Researcher: The target is a YdhG-like domain-containing protein from Geodermatophilaceae: MPTDPEADDLLSEHPEAVAATAQRLRTVLLEAHPQLEERVRRGWHSINYRDPVAGFVCAIFPTADRVQLVFEHGARLPDPEGRLSGTGKQVRTLDLTTPEEVDAAVVATFLDHAVELGAALRSR

The starting binder is a nanobody: QLQLVESGGGLVQAGGSLRLSCTASGSTYIMGWFRQGPGKEREFVAYIFRDGITTYYADSVKGRFTISRDNAKNTLYLQMNSLKSEDTAVYYCAAILEIMSEKDVWGKGTRVTVSS

A model of the two together, with the target as the first chain:
């Protein structure tokens, strides 16, 4: 499992609740899709995830008071319960403030669709 | 091609204030400020999401600097108060696009000098 050892260091620079939420989210993403490559983007304070076939899939942004799970093609993901936020043409986010808010089934479902969509876009 | 143009840098005494601006030629997803002091590596200052609310600040500027953006004008701001000599740097505007796999876009920078 190609986790990035710098992720713990990055998250330690954020408030404890934000760090704990991001750690829970890392676990959920990698358990659902263990093939994902995790890479810290130190400059922007994000944790980025790439799939070998789909390419870039999503990123975790631990912010001042919450965690944003950002999906590049989020506007195309099925979202019947309206859980994603965002106003642009493409990017959507899932906003999380506590580890308890991280619903593994919901996150895994979004991630499944994101990987599938990314793979389809790159196979062209 | 997205372009970022910074302005507002200059010479200011310690304890003073400056406001930096950065105009983007198009819409962006996340915008941020970075800086490079003399003999130092470029470092993160702050970022703000397109929602205009979700922010993060480096500890060294927290409480003194305020990042904001006006999406109607495609403009990013950095209000810098209580300036210290350590804040002397070239300040760079940067952006992450909606195609997040693409390379970040960077401005050419604006120089801020804080004298004692």

How does it sit?

Modeller: All structures and outcomes here are computed, not measured. Numbering is sequential along each chain, not by an antibody scheme. Binder Ile30, Phe34, Tyr47, Ala94 and Ile96 surround target Trp44, while binder Tyr29, Phe49 and Met100 cover a hydrophobic patch including target Phe61, Val70 and Val91.

Researcher: What does tyrosine in place of the binder's Asp104 do?

Modeller: It is computed to be unfavorable. Aspartate forms a salt bridge with target Arg41 and a hydrogen bond to target Trp44. Tyrosine merely rests against that tryptophan, which probably cannot repay the lost polar contacts.

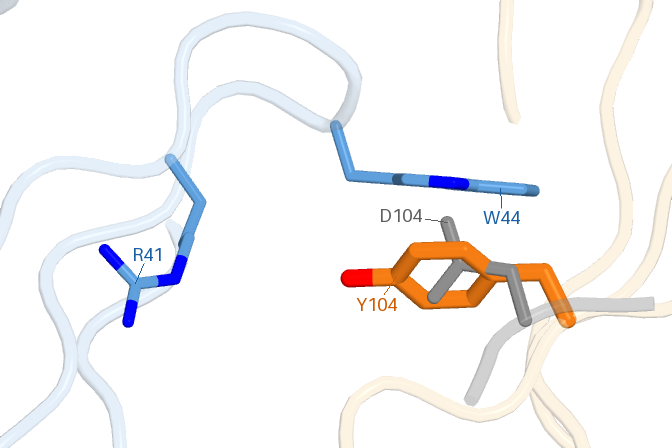
Tyrosine (orange) in place of Asp104 (gray), with target Arg41 and Trp44 (blue). In every panel, a dashed line is a polar contact in that particular model; the discussion ignores those that don't recur across predictions.

Researcher: Histidine in place of Tyr56?

Modeller: That is computed to be strongly unfavorable. Tyrosine hydrogen-bonds to the target's Glu13 backbone and lies against its His14, His45 and Thr63. Histidine reaches only His14, suggesting the smaller ring cannot span this surface.

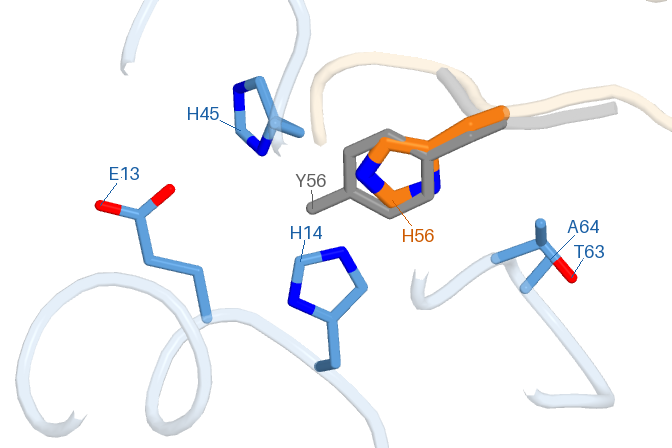
Histidine in place of Tyr56, with target Glu13, His14, His45 and Thr63.

Researcher: Glutamate in place of Thr54, proline in place of Ala94 and leucine in place of Ile99?

Modeller: Together they are computed to be strongly unfavorable, with no reliable placement of the binder. Threonine's hydrogen bond to target Gln68 may be lost, or proline may distort the strand facing target Trp44.

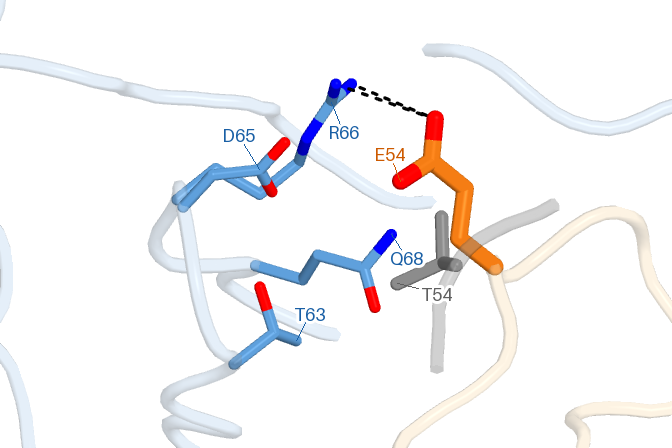
Glutamate in place of Thr54, with target Thr63 and Gln68.

Researcher: Tryptophan in place of Ile53 and serine in place of Met100?

Modeller: This pair is computed to be favorable and becomes the parent, the design later variants build on. Serine gives up methionine's contact with target Phe61 and Val70 but adds hydrogen bonds to target Glu72 and, through its backbone, target Arg50. Tryptophan only grazes target Arg66. The polar contacts may explain the gain, though neither mutation is isolated.

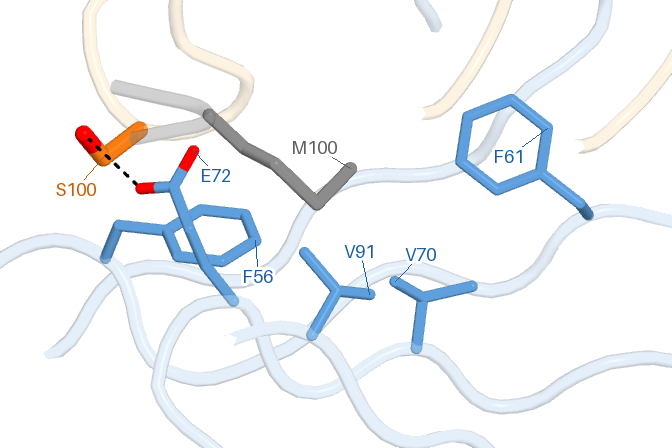
Serine in place of Met100, with target Phe56, Phe61, Val70 and Glu72.

Researcher: Arginine in place of Tyr29, methionine in place of Ile99 and tyrosine in place of Asp104?

Modeller: The variant is computed to be strongly unfavorable, and its pose is uncertain. Arginine would bring charge beside target Val91, and tyrosine again removes the salt bridge to target Arg41. Either could contribute.

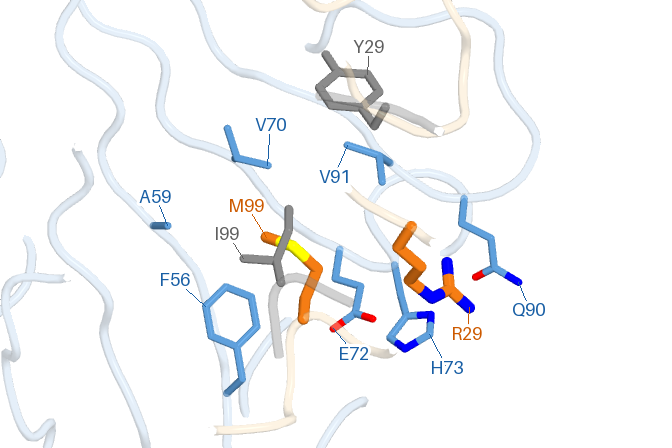
Methionine in place of Ile99 and arginine in place of Tyr29, with target Phe56, Glu72 and Val91.

Researcher: Leucine in place of Ala95?

Modeller: It is computed to be about neutral, so alanine stays. Both residues only brush target Trp44, so the extra bulk seems to find little use.

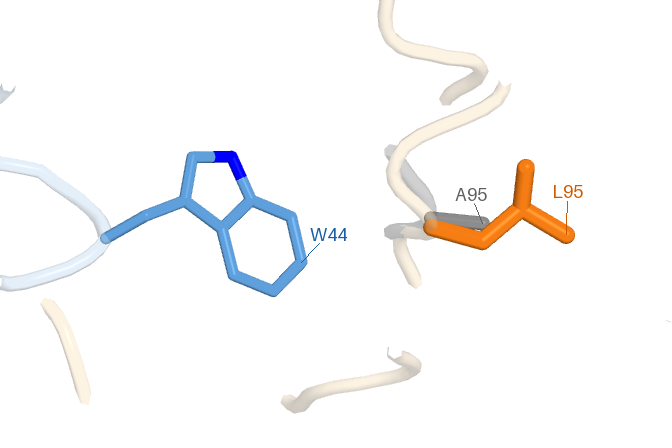
Leucine in place of Ala95, with target Trp44.

Researcher: Asparagine in place of binder Arg50 and aspartate in place of Ala94?

Modeller: These are computed to be strongly unfavorable. Binder position 50 hardly meets the target. Aspartate gains a hydrogen bond to target Trp44, but burying a charge among hydrophobic neighbors probably costs more.

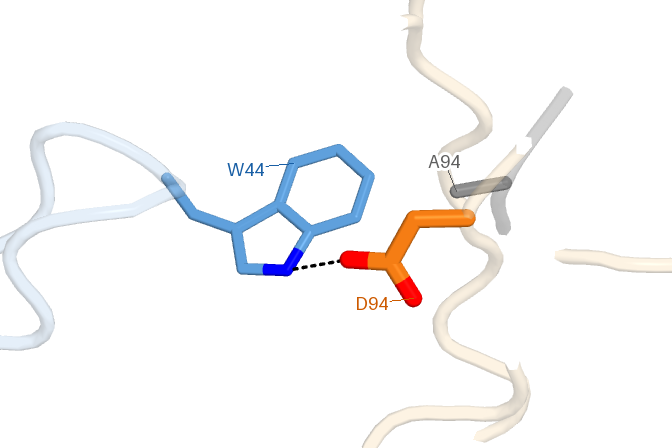
Aspartate in place of Ala94, with target Trp44.

Researcher: Asparagine in place of Thr54, lysine in place of Ile96 and tryptophan in place of Glu102?

Modeller: The combination is computed to be strongly unfavorable. Asparagine loses contact with target Thr63, lysine puts positive charge near target Arg41, and tryptophan removes a salt bridge to target Arg39. Poorer charge matching is a plausible cause.

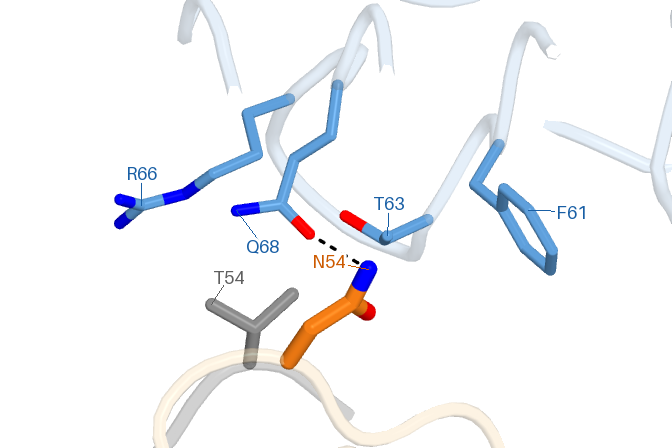
Asparagine in place of Thr54, with target Thr63 and Gln68.

Researcher: Phenylalanine in place of Tyr29, leucine in place of Ile96 and valine in place of Ile99?

Modeller: This set is computed to be favorable and carries forward. Phenylalanine trades target Thr93 for target Phe61 and Val70. Leucine keeps target Trp44 and shifts from Phe61 to Arg41. Valine extends beyond target Phe56 to Val70, Glu72 and Val91. The hydrophobic fit seems better, though no single mutation can take credit.

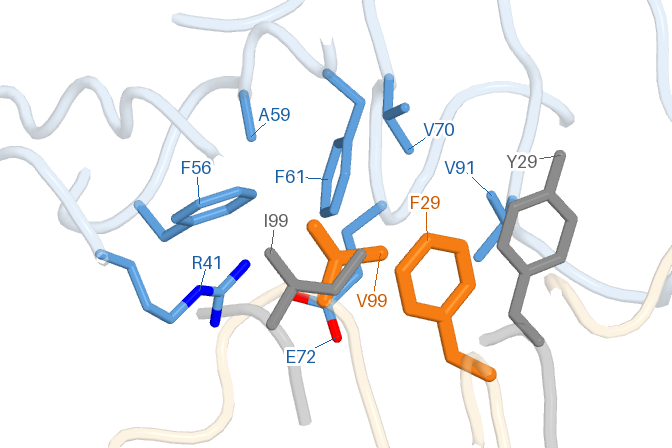
Valine in place of Ile99 and phenylalanine in place of Tyr29, with target Phe56, Phe61, Val70 and Val91.

Researcher: Alanine in place of Tyr47 and arginine in place of Tyr56?

Modeller: They are computed to be strongly unfavorable, leaving no dependable pose. Binder Tyr47 covers target Trp44 and Phe61, and binder Tyr56 covers target His14, His45 and Thr63, so removing both rings likely strips away much packing.

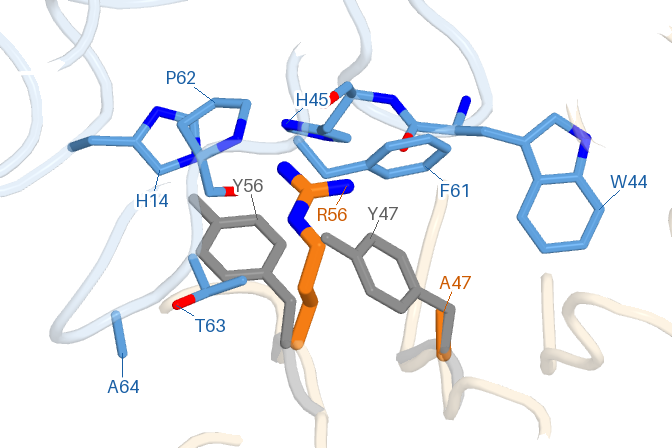
Arginine in place of Tyr56 and alanine in place of Tyr47, overlaid on the parent's pose, with target His14, Trp44 and Phe61.

Researcher: Threonine in place of Ala95 and lysine in place of Ser100?

Modeller: The result is computed to be strongly unfavorable. Position 95 remains marginal, while lysine loses serine's hydrogen bond to target Glu72 and its contact with target Phe56. Despite its complementary charge, lysine may fit poorly here.

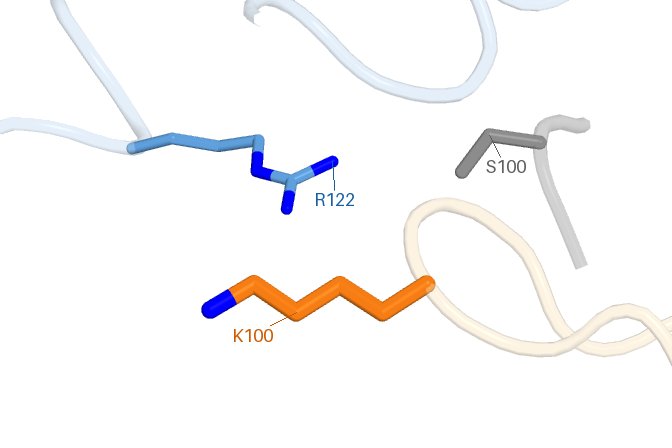
Lysine in place of Ser100, with the parent overlaid on the variant's pose, and target Arg122.

Researcher: Arginine in place of Glu98?

Modeller: This mutation is computed to be favorable and joins the parent. Glutamate sits near target Glu72, negative against negative. Arginine lies against that residue and forms a salt bridge, apparently turning repulsion into attraction.

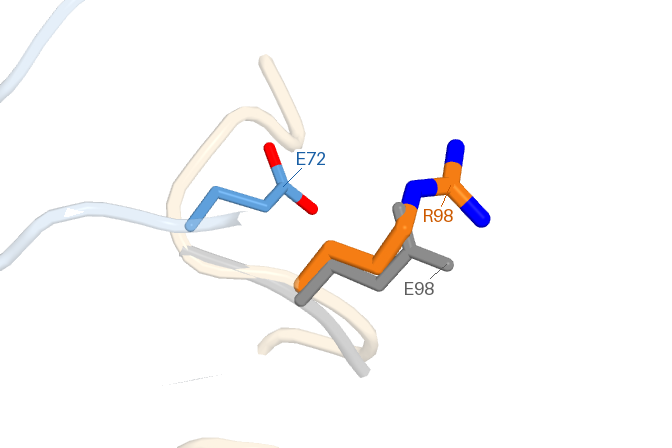
Arginine in place of Glu98, with target Glu72.

Researcher: Serine in place of binder Arg50, asparagine in place of Asp51 and threonine in place of Asp104?

Modeller: Computed to be favorable, this variant becomes the parent. Binder positions 50 and 51 make no lasting target contact before or after. Aspartate 104 already lacks its earlier salt bridge, and threonine preserves the hydrogen bond to target Trp44. Binder Val99 gains a backbone hydrogen bond to target Glu72, but the mutated residues' own contacts don't explain the improvement.

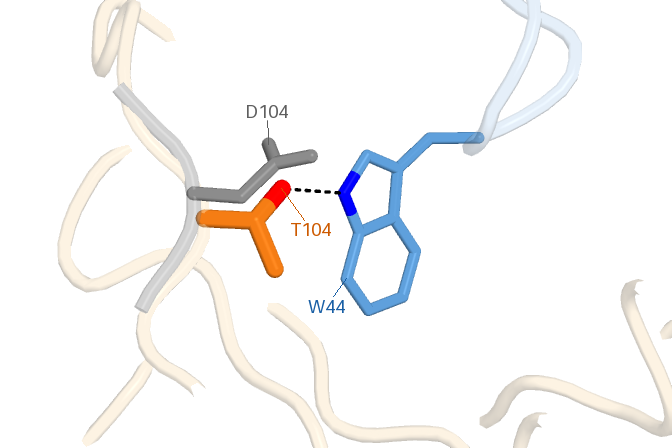
Threonine in place of Asp104, with target Trp44.

Researcher: Valine in place of Tyr47, tryptophan in place of Phe49 and phenylalanine in place of Ala94?

Modeller: That trio is computed to be strongly unfavorable, and the binder cannot be placed with confidence. The original residues fit against target Trp44, Phe61 and Val70. Shrinking one and enlarging the others may create both gaps and clashes.

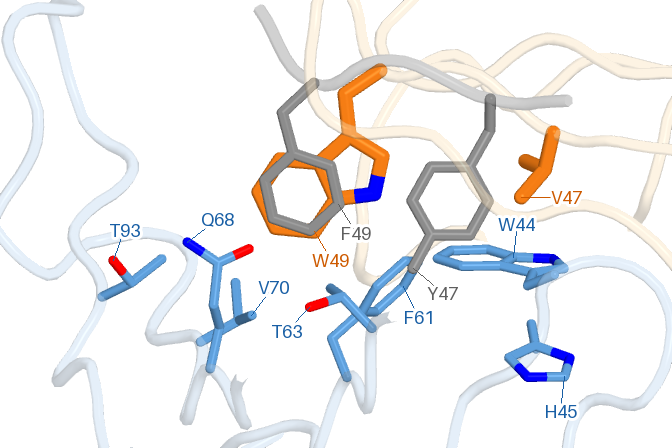
Tryptophan in place of Phe49 and valine in place of Tyr47, with target Trp44, Phe61 and Val70.

Researcher: Histidine in place of Phe29, serine in place of Thr54 and alanine in place of Ser100?

Modeller: Jointly, they are computed to be strongly unfavorable. Histidine loses target Phe61 and Val70. Serine still hydrogen-bonds to target Gln68 but no longer packs against it, and alanine can hydrogen-bond to target Glu72 only through its backbone. These losses may add up.

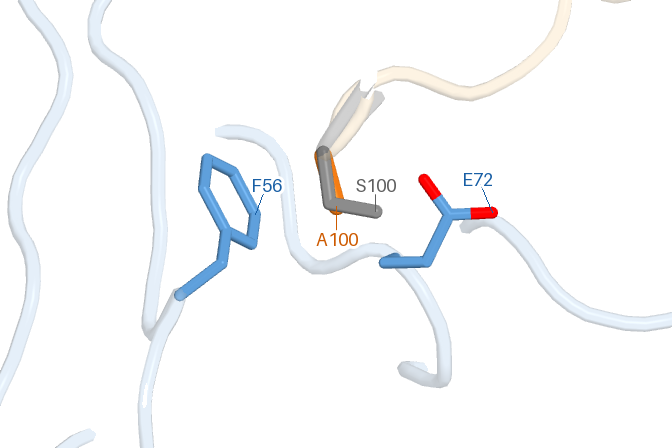
Alanine in place of Ser100, with target Phe56 and Glu72.

Researcher: Lysine in place of Thr54, glutamate in place of Val99 and valine in place of Ser100?

Modeller: This variant is computed to be strongly unfavorable, with no trustworthy pose. Glutamate would put negative charge on a hydrophobic patch beside target Glu72, valine lacks serine's hydroxyl, and lysine may disturb the contact with target Gln68. Their effects cannot be separated.

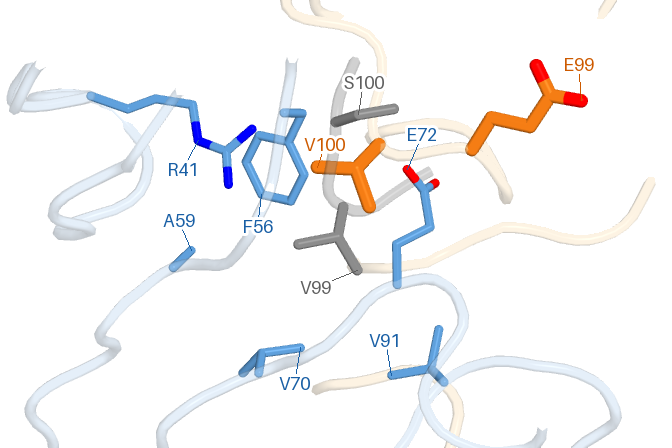
Glutamate in place of Val99 and valine in place of Ser100, overlaid on the parent's pose, with target Phe56, Val70 and Glu72.

Researcher: Which design comes out best?

Modeller: The one carrying Phe29, Ser50, Asn51, Trp53, Leu96, Arg98, Val99, Ser100 and Thr104. It is computed to be far more favorable than the start, with a confidently predicted interface: QLQLVESGGGLVQAGGSLRLSCTASGSTFIMGWFRQGPGKEREFVAYIFSNGWTTYYADSVKGRFTISRDNAKNTLYLQMNSLKSEDTAVYYCAALLRVSSEKTVWGKGTRVTVSS

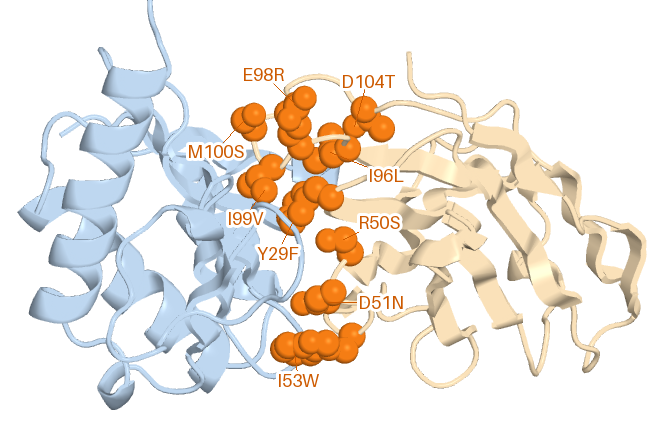
The final complex, with the target pale blue, the binder pale orange and side chains that differ from the start as orange spheres.

Researcher: What does this target want from a binder?

Modeller: The predictions favor hydrophobic cover for target Trp44, from binder Ile30, Phe34, Tyr47, Leu96 and a small Ala94. Binder Phe29, Phe49 and Val99 extend that cover across target Phe56, Phe61, Val70 and Val91.

Around this core, they favor a positive side chain at binder position 98 and a small hydroxyl-bearing one at 100, both facing target Glu72. They also favor keeping binder Tyr56 against target His14 and His45, with compact hydrogen-bonding residues at binder positions 54 and 104 for target Gln68 and Trp44.

They disfavor charge in the hydrophobic core, like charges near target Arg41 or Glu72, and loss of the aromatic contacts. Much of this rests on grouped mutations, and the clearest single-mutation evidence is at binder positions 56, 98 and 104.